# Substitutions in a minibinder against a YqcC-like domain

The binder covered a mixed surface on its target, a YqcC-like domain-containing protein from Gammaproteobacteria. The site combined hydrophobic side chains from several helices, neighbouring proline-containing loops and an acidic stretch near the C-terminus. All structures and binding outcomes described here came from computation, and none was measured.

Target sequence: MAKYQQTQALLDAIEAQLQQLELWQSQPPSAAALASEQPFAVDTLHFHQWLQFILLPRMRALIDGRLMLPENIAISPMAAQVYQAHIQQDNGYLILVEHIRQLDVLLSGQDPLQDDDAAEHE

Starting binder, 94 residues: SRRRRRRRELMEAEADVMYRYLKNNFSDFEGIDEILDEIKEFRDSPDADLAEAILEFLEELAEIIEEESEDDFFARQIIKFFILFMRYLKDLLR

Folding the sequences together gives this model.
């Protein structure tokens, strides 16, 4: 279906951007780190590791199994927070956040980072 | 000051994210309208007592959400993230 194909393209774009930023790693974190009960595994993983080893595999498994994709997803606020300083040094982090924002919009129908661009005009 | 204005803008932006997420995904949840109003009030006038009230709701919501489906998994990630964020803001406002 078109939604699966579009989701697949965004997951691939996230992976490619992680590779471009040299954040994609070959060795997985420990099983204990991956089993963290904290949101986004903030206590055991860097955010890019959560993307690589939690988000992407889970989403790809849903697509491969033809299962319902999550609709109550909003990852880009965390991404924007984590990378706000990095963006000043390397625009590649803005590209990464934008891919994640597009994923949120595609799946939830809402932009969790809808800054008030209208507020900038107020 | 510049630092104070930036902090206020961050609080407003995160409150807006939380408001939209809860409204869109939990609109039928008991007590949601009252919490949405409190989030709007927090956005307009950040206050530690309001932050505590919002936290209590989020913690209760997180306990109710089942972890066994992919929708529940991502919802718990997001609600627990809001909890961490609100704890940070409450401490900042003290």
């Amino acid at each position: 279906m078109a939604k699966y194909q579009q989701t697949q393209a965004l997951l691939d774009a996230i992976e490619a951007q992680l590779q471009q930023l040299e954040l994609w790693q070959s060795q997985p974190p420990s099983a204990a780190a991956l089993a963290s009960e904290q949101p986004f595994a903030v206590d055991t993983l860097h955010f890019h590791q959560w993307l690589q080893f939690i988000l992407l595999p889970r989403m790809r498994a849903l697509i491969d199994g033809r299962l319902m994709l999550p609709e109550n997803i909003a990852i880009s606020p965390m991404a924007a927070q984590v990378y706000q300083a990095h963006i000043q040094q390397d625009n590649g982090y803005l590209i990464l956040v934008e891919h994640i924002r597009q994923l949120d919009v595609l799946l939830s129908g809402q932009d969790p980072l809808q800054d008030d661009d209208a507020a900038e005009h107020e | 000051s510049r630092r104070r204005r930036r902090r206020r803008e961050l609080m407003e932006a995160e409150a807006d994210v939380m408001y939209r997420y809860l409204k869109n995904n939990f609109s039928d949840f008991e007590g949601i309208d009252e919490i949405l109003d409190e989030i709007k009030e927090f956005r307009d006038s950040p206050d530690a007592d309001l932050a505590e009230a919002i936290l209590e709701f989020l913690e209760e919501l997180a306990e109710i959400i089942e972890e066994e489906s992919e929708d529940d998994f991502f919802a718990r990630q997001i609600i627990k993230f809001f909890i961490l964020f609100m704890r940070y803001l409450k401490d900042l406002l003290r």

In the starting model, binder helix 4 ran from target I54 and R58 to the loop carrying target P39 and F40, with binder F74 set among target W50, L55, M59, P70 and I73. Binder helix 1 lay along target N72, A74 and P77 and reached the loop spanning Q110 to Q114. All substitutions were in the binder. Each mutant was built on and compared with the reference, meaning the best design up to that point.

Mutant 1. D16R was predicted to be beneficial. In helix 1, binder D16 had only grazed target D116, whereas the arginine lay against it, and binder R20 gained a salt bridge to the same aspartate. Replacing a negative charge with a positive one probably relieved repulsion from the target's acidic stretch. This mutant became the reference.

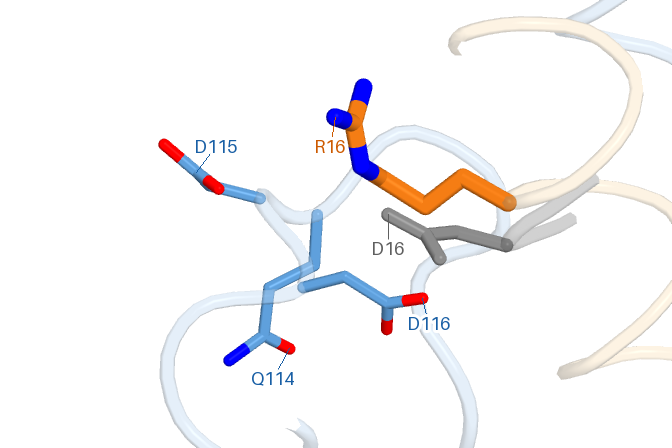
D16R near target Q114, D115 and D116, with the old side chain in gray, the new one in orange and the target's residues in blue. Each close-up shows one of several predicted models, with close polar atoms joined by dashes; some don't hold up in repeat predictions, and the text doesn't count them.

Mutant 2. With F73R/K80F, predicted affinity fell sharply. In helix 4 of the reference, binder F73 rested against target R58 and binder K80 against target P39, but the mutant could not be placed on the target with confidence. An arginine facing R58 may have been repelled, although the effects of the two substitutions could not be separated. Neither was kept.

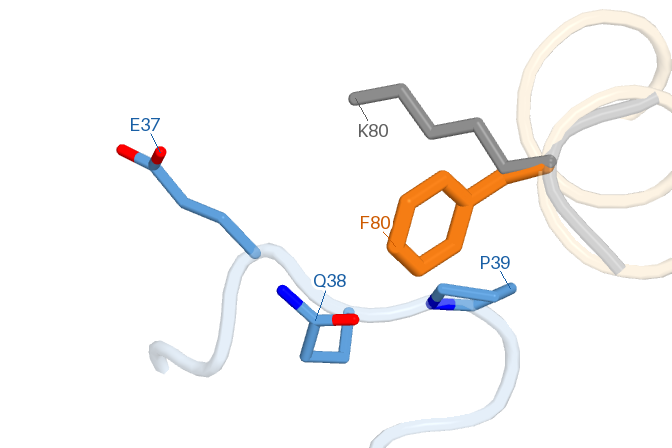
K80F, laid onto the earlier design's pose, beside target E37, Q38 and P39.

Mutant 3. R20L/F73L brought a large predicted loss and was discarded. No reliable binding mode emerged. Leucine could not reproduce the salt bridge from binder R20 to target D116, and at position 73 it removed the flat ring that had met target R58. Either change might have been responsible.

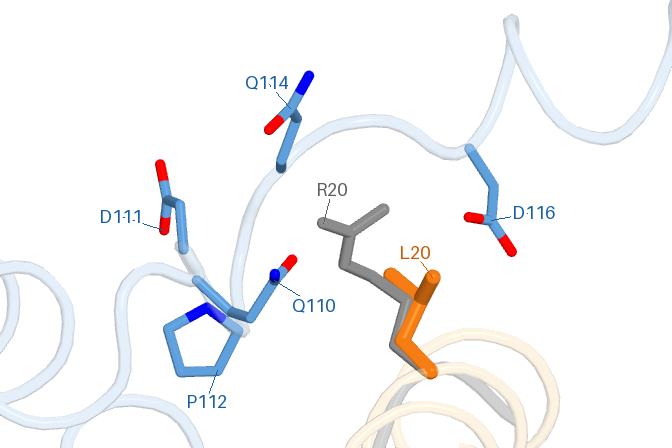
R20L, superimposed on the earlier design's pose, with target Q110, D111, P112, Q114 and D116.

Mutant 4. K80E/L84N was predicted to be strongly deleterious. Both helix 4 positions had touched target P39; the glutamate still did, but the asparagine hardly reached it. A polar amide is a poor substitute for leucine against a proline ring, and the charge reversal at position 80 may have been unwelcome near target E37. The share of each was unknown, and the reference stood.

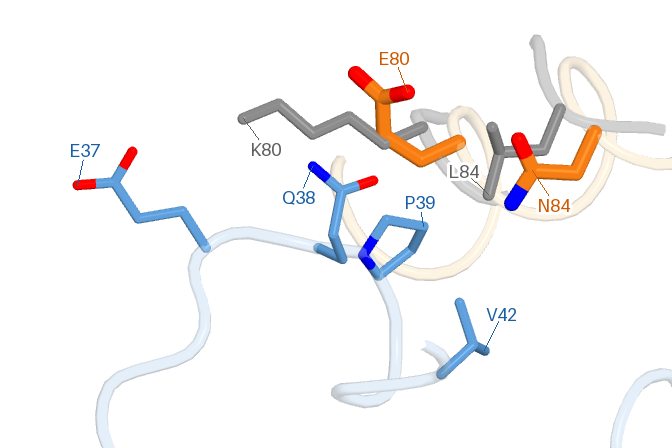
K80E and L84N alongside target E37, Q38, P39 and V42.

Mutant 5. Q77R caused a steep fall in predicted affinity and was dropped. Binder Q77, in helix 4, had leaned on target F40 and hydrogen-bonded to its backbone. With arginine, the placement of the binder became uncertain. The longer, positively charged side chain probably could not meet that backbone in the same geometry.

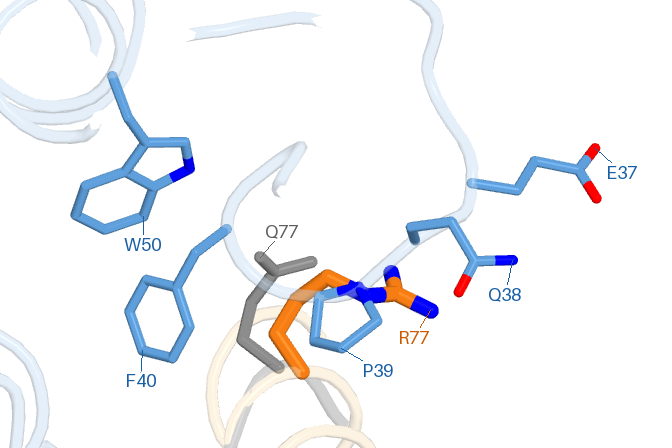
Q77R, laid onto the earlier design's pose, among target E37, Q38, P39, F40 and W50.

Mutant 6. For Q77W, the predicted loss was also large. Again there was no dependable model of the complex. Tryptophan offered more hydrophobic surface to target F40, but it was bulky and lacked glutamine's side-chain oxygen. Together with mutant 5, this suggested a confined site with a specific hydrogen-bonding need. Q77 stayed in the reference.

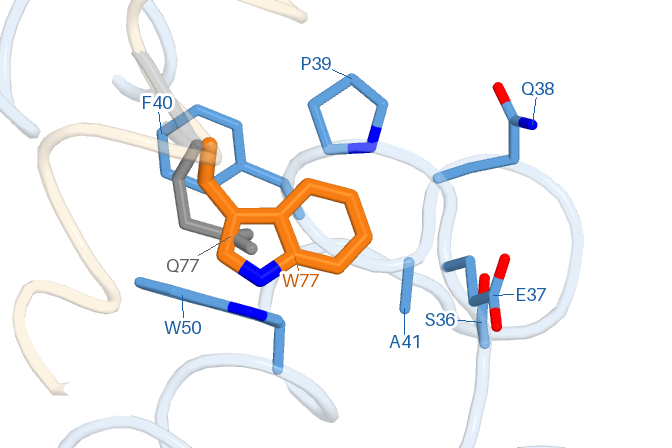
Q77W, overlaid on the earlier design's pose, with target S36 through A41 and W50.

Mutant 7. Predicted affinity fell with E70F/F73W. Binder E70, in the loop before helix 4, had formed a salt bridge with target R58 and touched L62. Phenylalanine traded that bridge for packing against target R58, L62 and P70, while W73 stayed against R58. Elsewhere, binder R16 paired with target D115 and binder D71 engaged target E71 and N72, but binder F74 lost target M59 and binder Q77 lost its packing with F40. The new contacts apparently did not make up for those lost, and the pair was not retained.

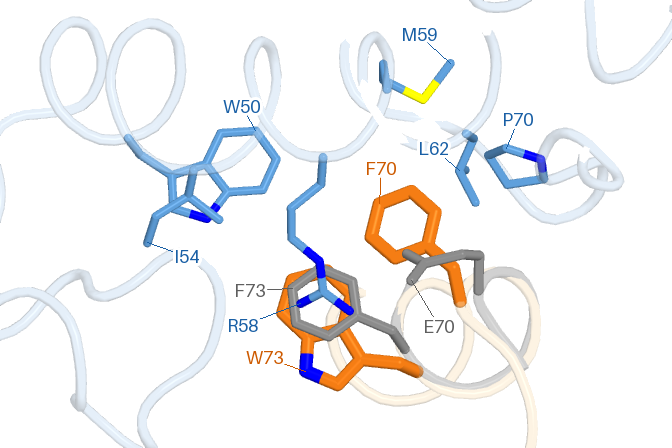
E70F and F73W with target W50, I54, R58, M59, L62 and P70.

Mutant 8. R20H/E70Y lowered predicted affinity greatly and was set aside. The mutant had no convincing position on the target. It replaced the binder's side of the salt bridges to target D116 and R58, with a shorter, mostly neutral histidine and an uncharged tyrosine. Losing both charge pairs was a plausible cause, though neither substitution was tested alone.

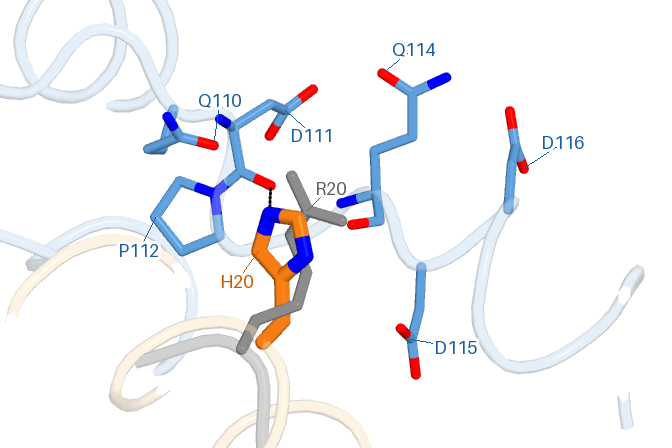
R20H near target Q110, D111, P112, Q114, D115 and D116.

Mutant 9. F73N was predicted to be highly deleterious. The phenyl ring that had rested on target R58 was gone, and the complex could no longer be modelled with confidence. As a lone substitution, this showed that position 73 mattered in its own right, probably because a small amide could not cover the arginine as a broad, nonpolar ring did. F73 was retained.

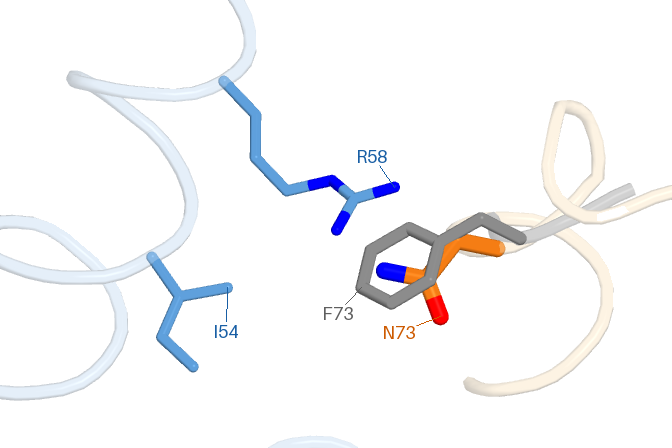
F73N, laid onto the earlier design's pose, facing target I54 and R58.

Mutant 10. Predicted affinity rose with A13F. Binder A13, in helix 1, had made no lasting contact with the target, whereas the phenylalanine reached target P77 and L113. The ring seemed to cover a hydrophobic patch that alanine was too short to use. The reference now carried D16R/A13F.

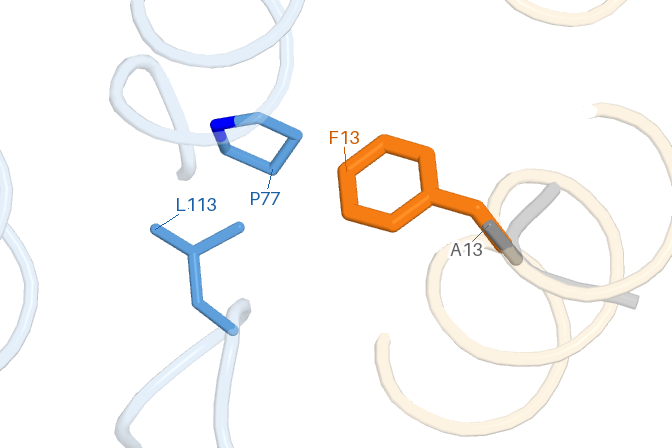
A13F beside target P77 and L113.

Mutant 11. E12R was predicted to be neutral. Neither side chain at this helix 1 position held a steady contact with the target, and the only addition was a distant one, between binder F74 and target I75. Unlike R16, this arginine found no acidic partner, which may explain why the charge reversal made little difference. The reference was unchanged.

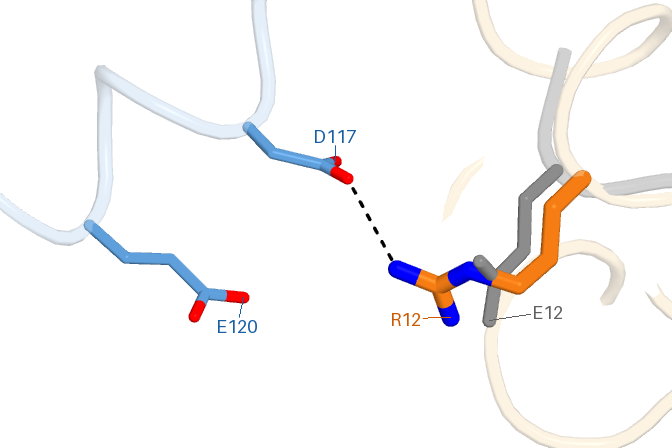
E12R with target D117 and E120.

Mutant 12. Q77E/F81L gave a predicted gain. Glutamate, nearly the same shape as glutamine, preserved both the backbone hydrogen bond and the packing at target F40. Leucine, a turn further along helix 4, kept phenylalanine's contacts with target P39, F40 and M78. Binder F74 added target R58 and I75, and binder I78 added F40, while binder E70 and D71 let go of target L62, P70 and E71. Helix 4 may have settled more closely at the expense of the preceding loop, but neither substitution could be credited alone. Both entered the reference.

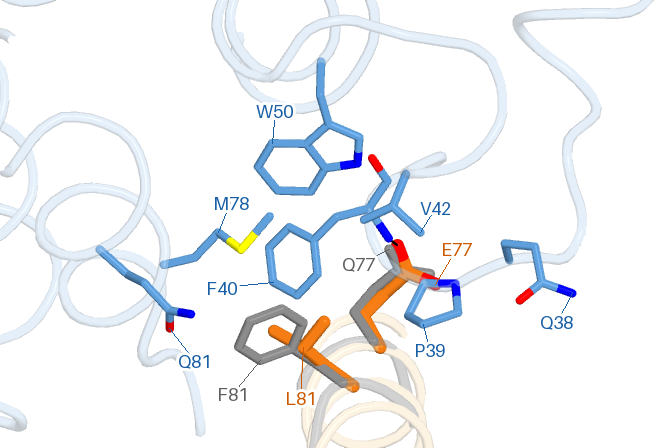
Q77E and F81L among target Q38, P39, F40, V42, W50, M78 and Q81.

Mutant 13. A large predicted loss followed L10Q/F73M, which was not carried forward. Position 10, in helix 1, only brushed target Q81 before and after. Methionine at position 73 kept target R58 but lost I54, which F73 touched in this reference. Binder F74, E77 and F85 also lost packing with target R58, F40 and Q81, respectively. A flexible chain may have supported helix 4 less well than a ring, though a contribution from L10Q could not be excluded.

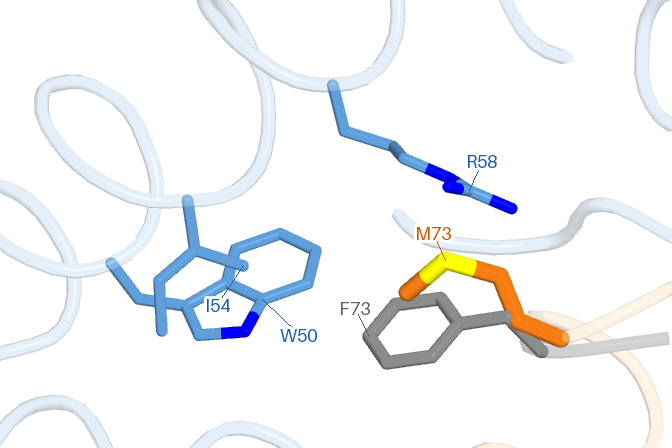
F73M with target W50, I54 and R58.

Mutant 14. L84M left predicted affinity about the same. Methionine maintained leucine's contact with target P39 and extended to V42. The position appeared to accept either sizeable hydrophobic side chain, with no evident benefit from the extra reach. L84 remained in the reference.

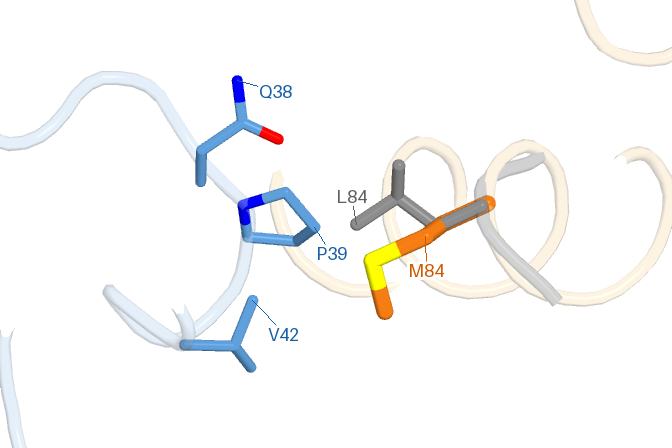
L84M next to target Q38, P39 and V42.

Mutant 15. L84A was predicted to be deleterious. Alanine no longer reached target P39, and binder F74 lost target R58 and I75, while binder E70 and D71 recovered the contacts given up in mutant 12. Read alongside the methionine and asparagine mutants, this suggested that helix 4 needed enough nonpolar bulk here to cover the proline. The substitution was not adopted.

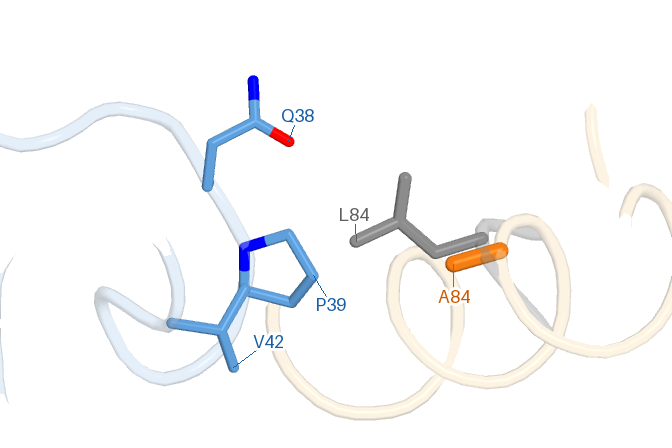
L84A beside target Q38, P39 and V42.

Mutant 16. E12R/R20K raised predicted affinity and became the reference. R12 again had no stable target contact. Binder R20 had hydrogen-bonded to target Q110 and Q114, lain against D111, P112 and Q114, and formed a salt bridge with D116. Lysine kept that bridge and hydrogen-bonded to the backbone of D111 and Q114, so its compact amino group may have suited the loop well. Because E12R had been neutral on an earlier reference, R20K was the likelier source of the gain, but it was never tested alone.

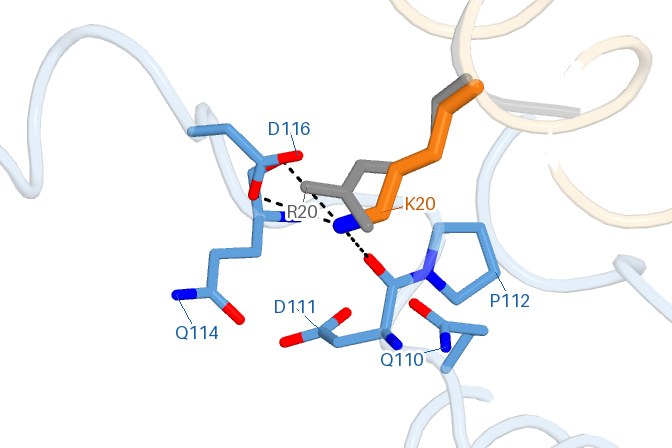
R20K with target Q110, D111, P112, Q114 and D116.

Mutant 16 was the best design overall, carrying E12R/A13F/D16R/R20K/Q77E/F81L. Its predicted affinity was far above that of the starting binder, and its interface was modelled with confidence.

Final binder: SRRRRRRRELMRFEARVMYKYLKNNFSDFEGIDEILDEIKEFRDSPDADLAEAILEFLEELAEIIEEESEDDFFAREIIKLFILFMRYLKDLLR

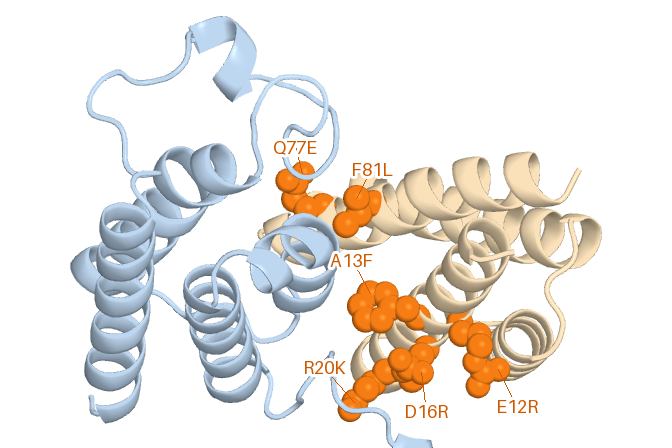
The whole final complex, with the target in pale blue, the binder in pale orange and the side chains that differ from the start as orange spheres.

On helix 1, the predictions favored positive charge facing the target's acidic stretch and an aromatic ring over the adjacent hydrophobic patch. In the final model, binder R16 and K20 paired with target D115 and D116, joined by R43 of helix 2 at D117, while binder F13 covered target P77 and L113. Binder V17 and Y21, which met target P77, N72 and A74, were never varied.

On helix 4, the predictions favored phenylalanine at position 73 against target I54 and R58, beside the untested but extensively engaged F74. Position 77 suited glutamate or glutamine, either of which could bond to the target F40 backbone. Hydrophobic side chains served around target P39, with leucine at 81 and leucine or methionine at 84. The clearest things to avoid were arginine or tryptophan at 77, asparagine at 73 and alanine at 84. Every other mutant that replaced F73, E70 or K80, or removed the positive charge at 20, also lost predicted affinity, although each of those carried two substitutions and left the cause less certain.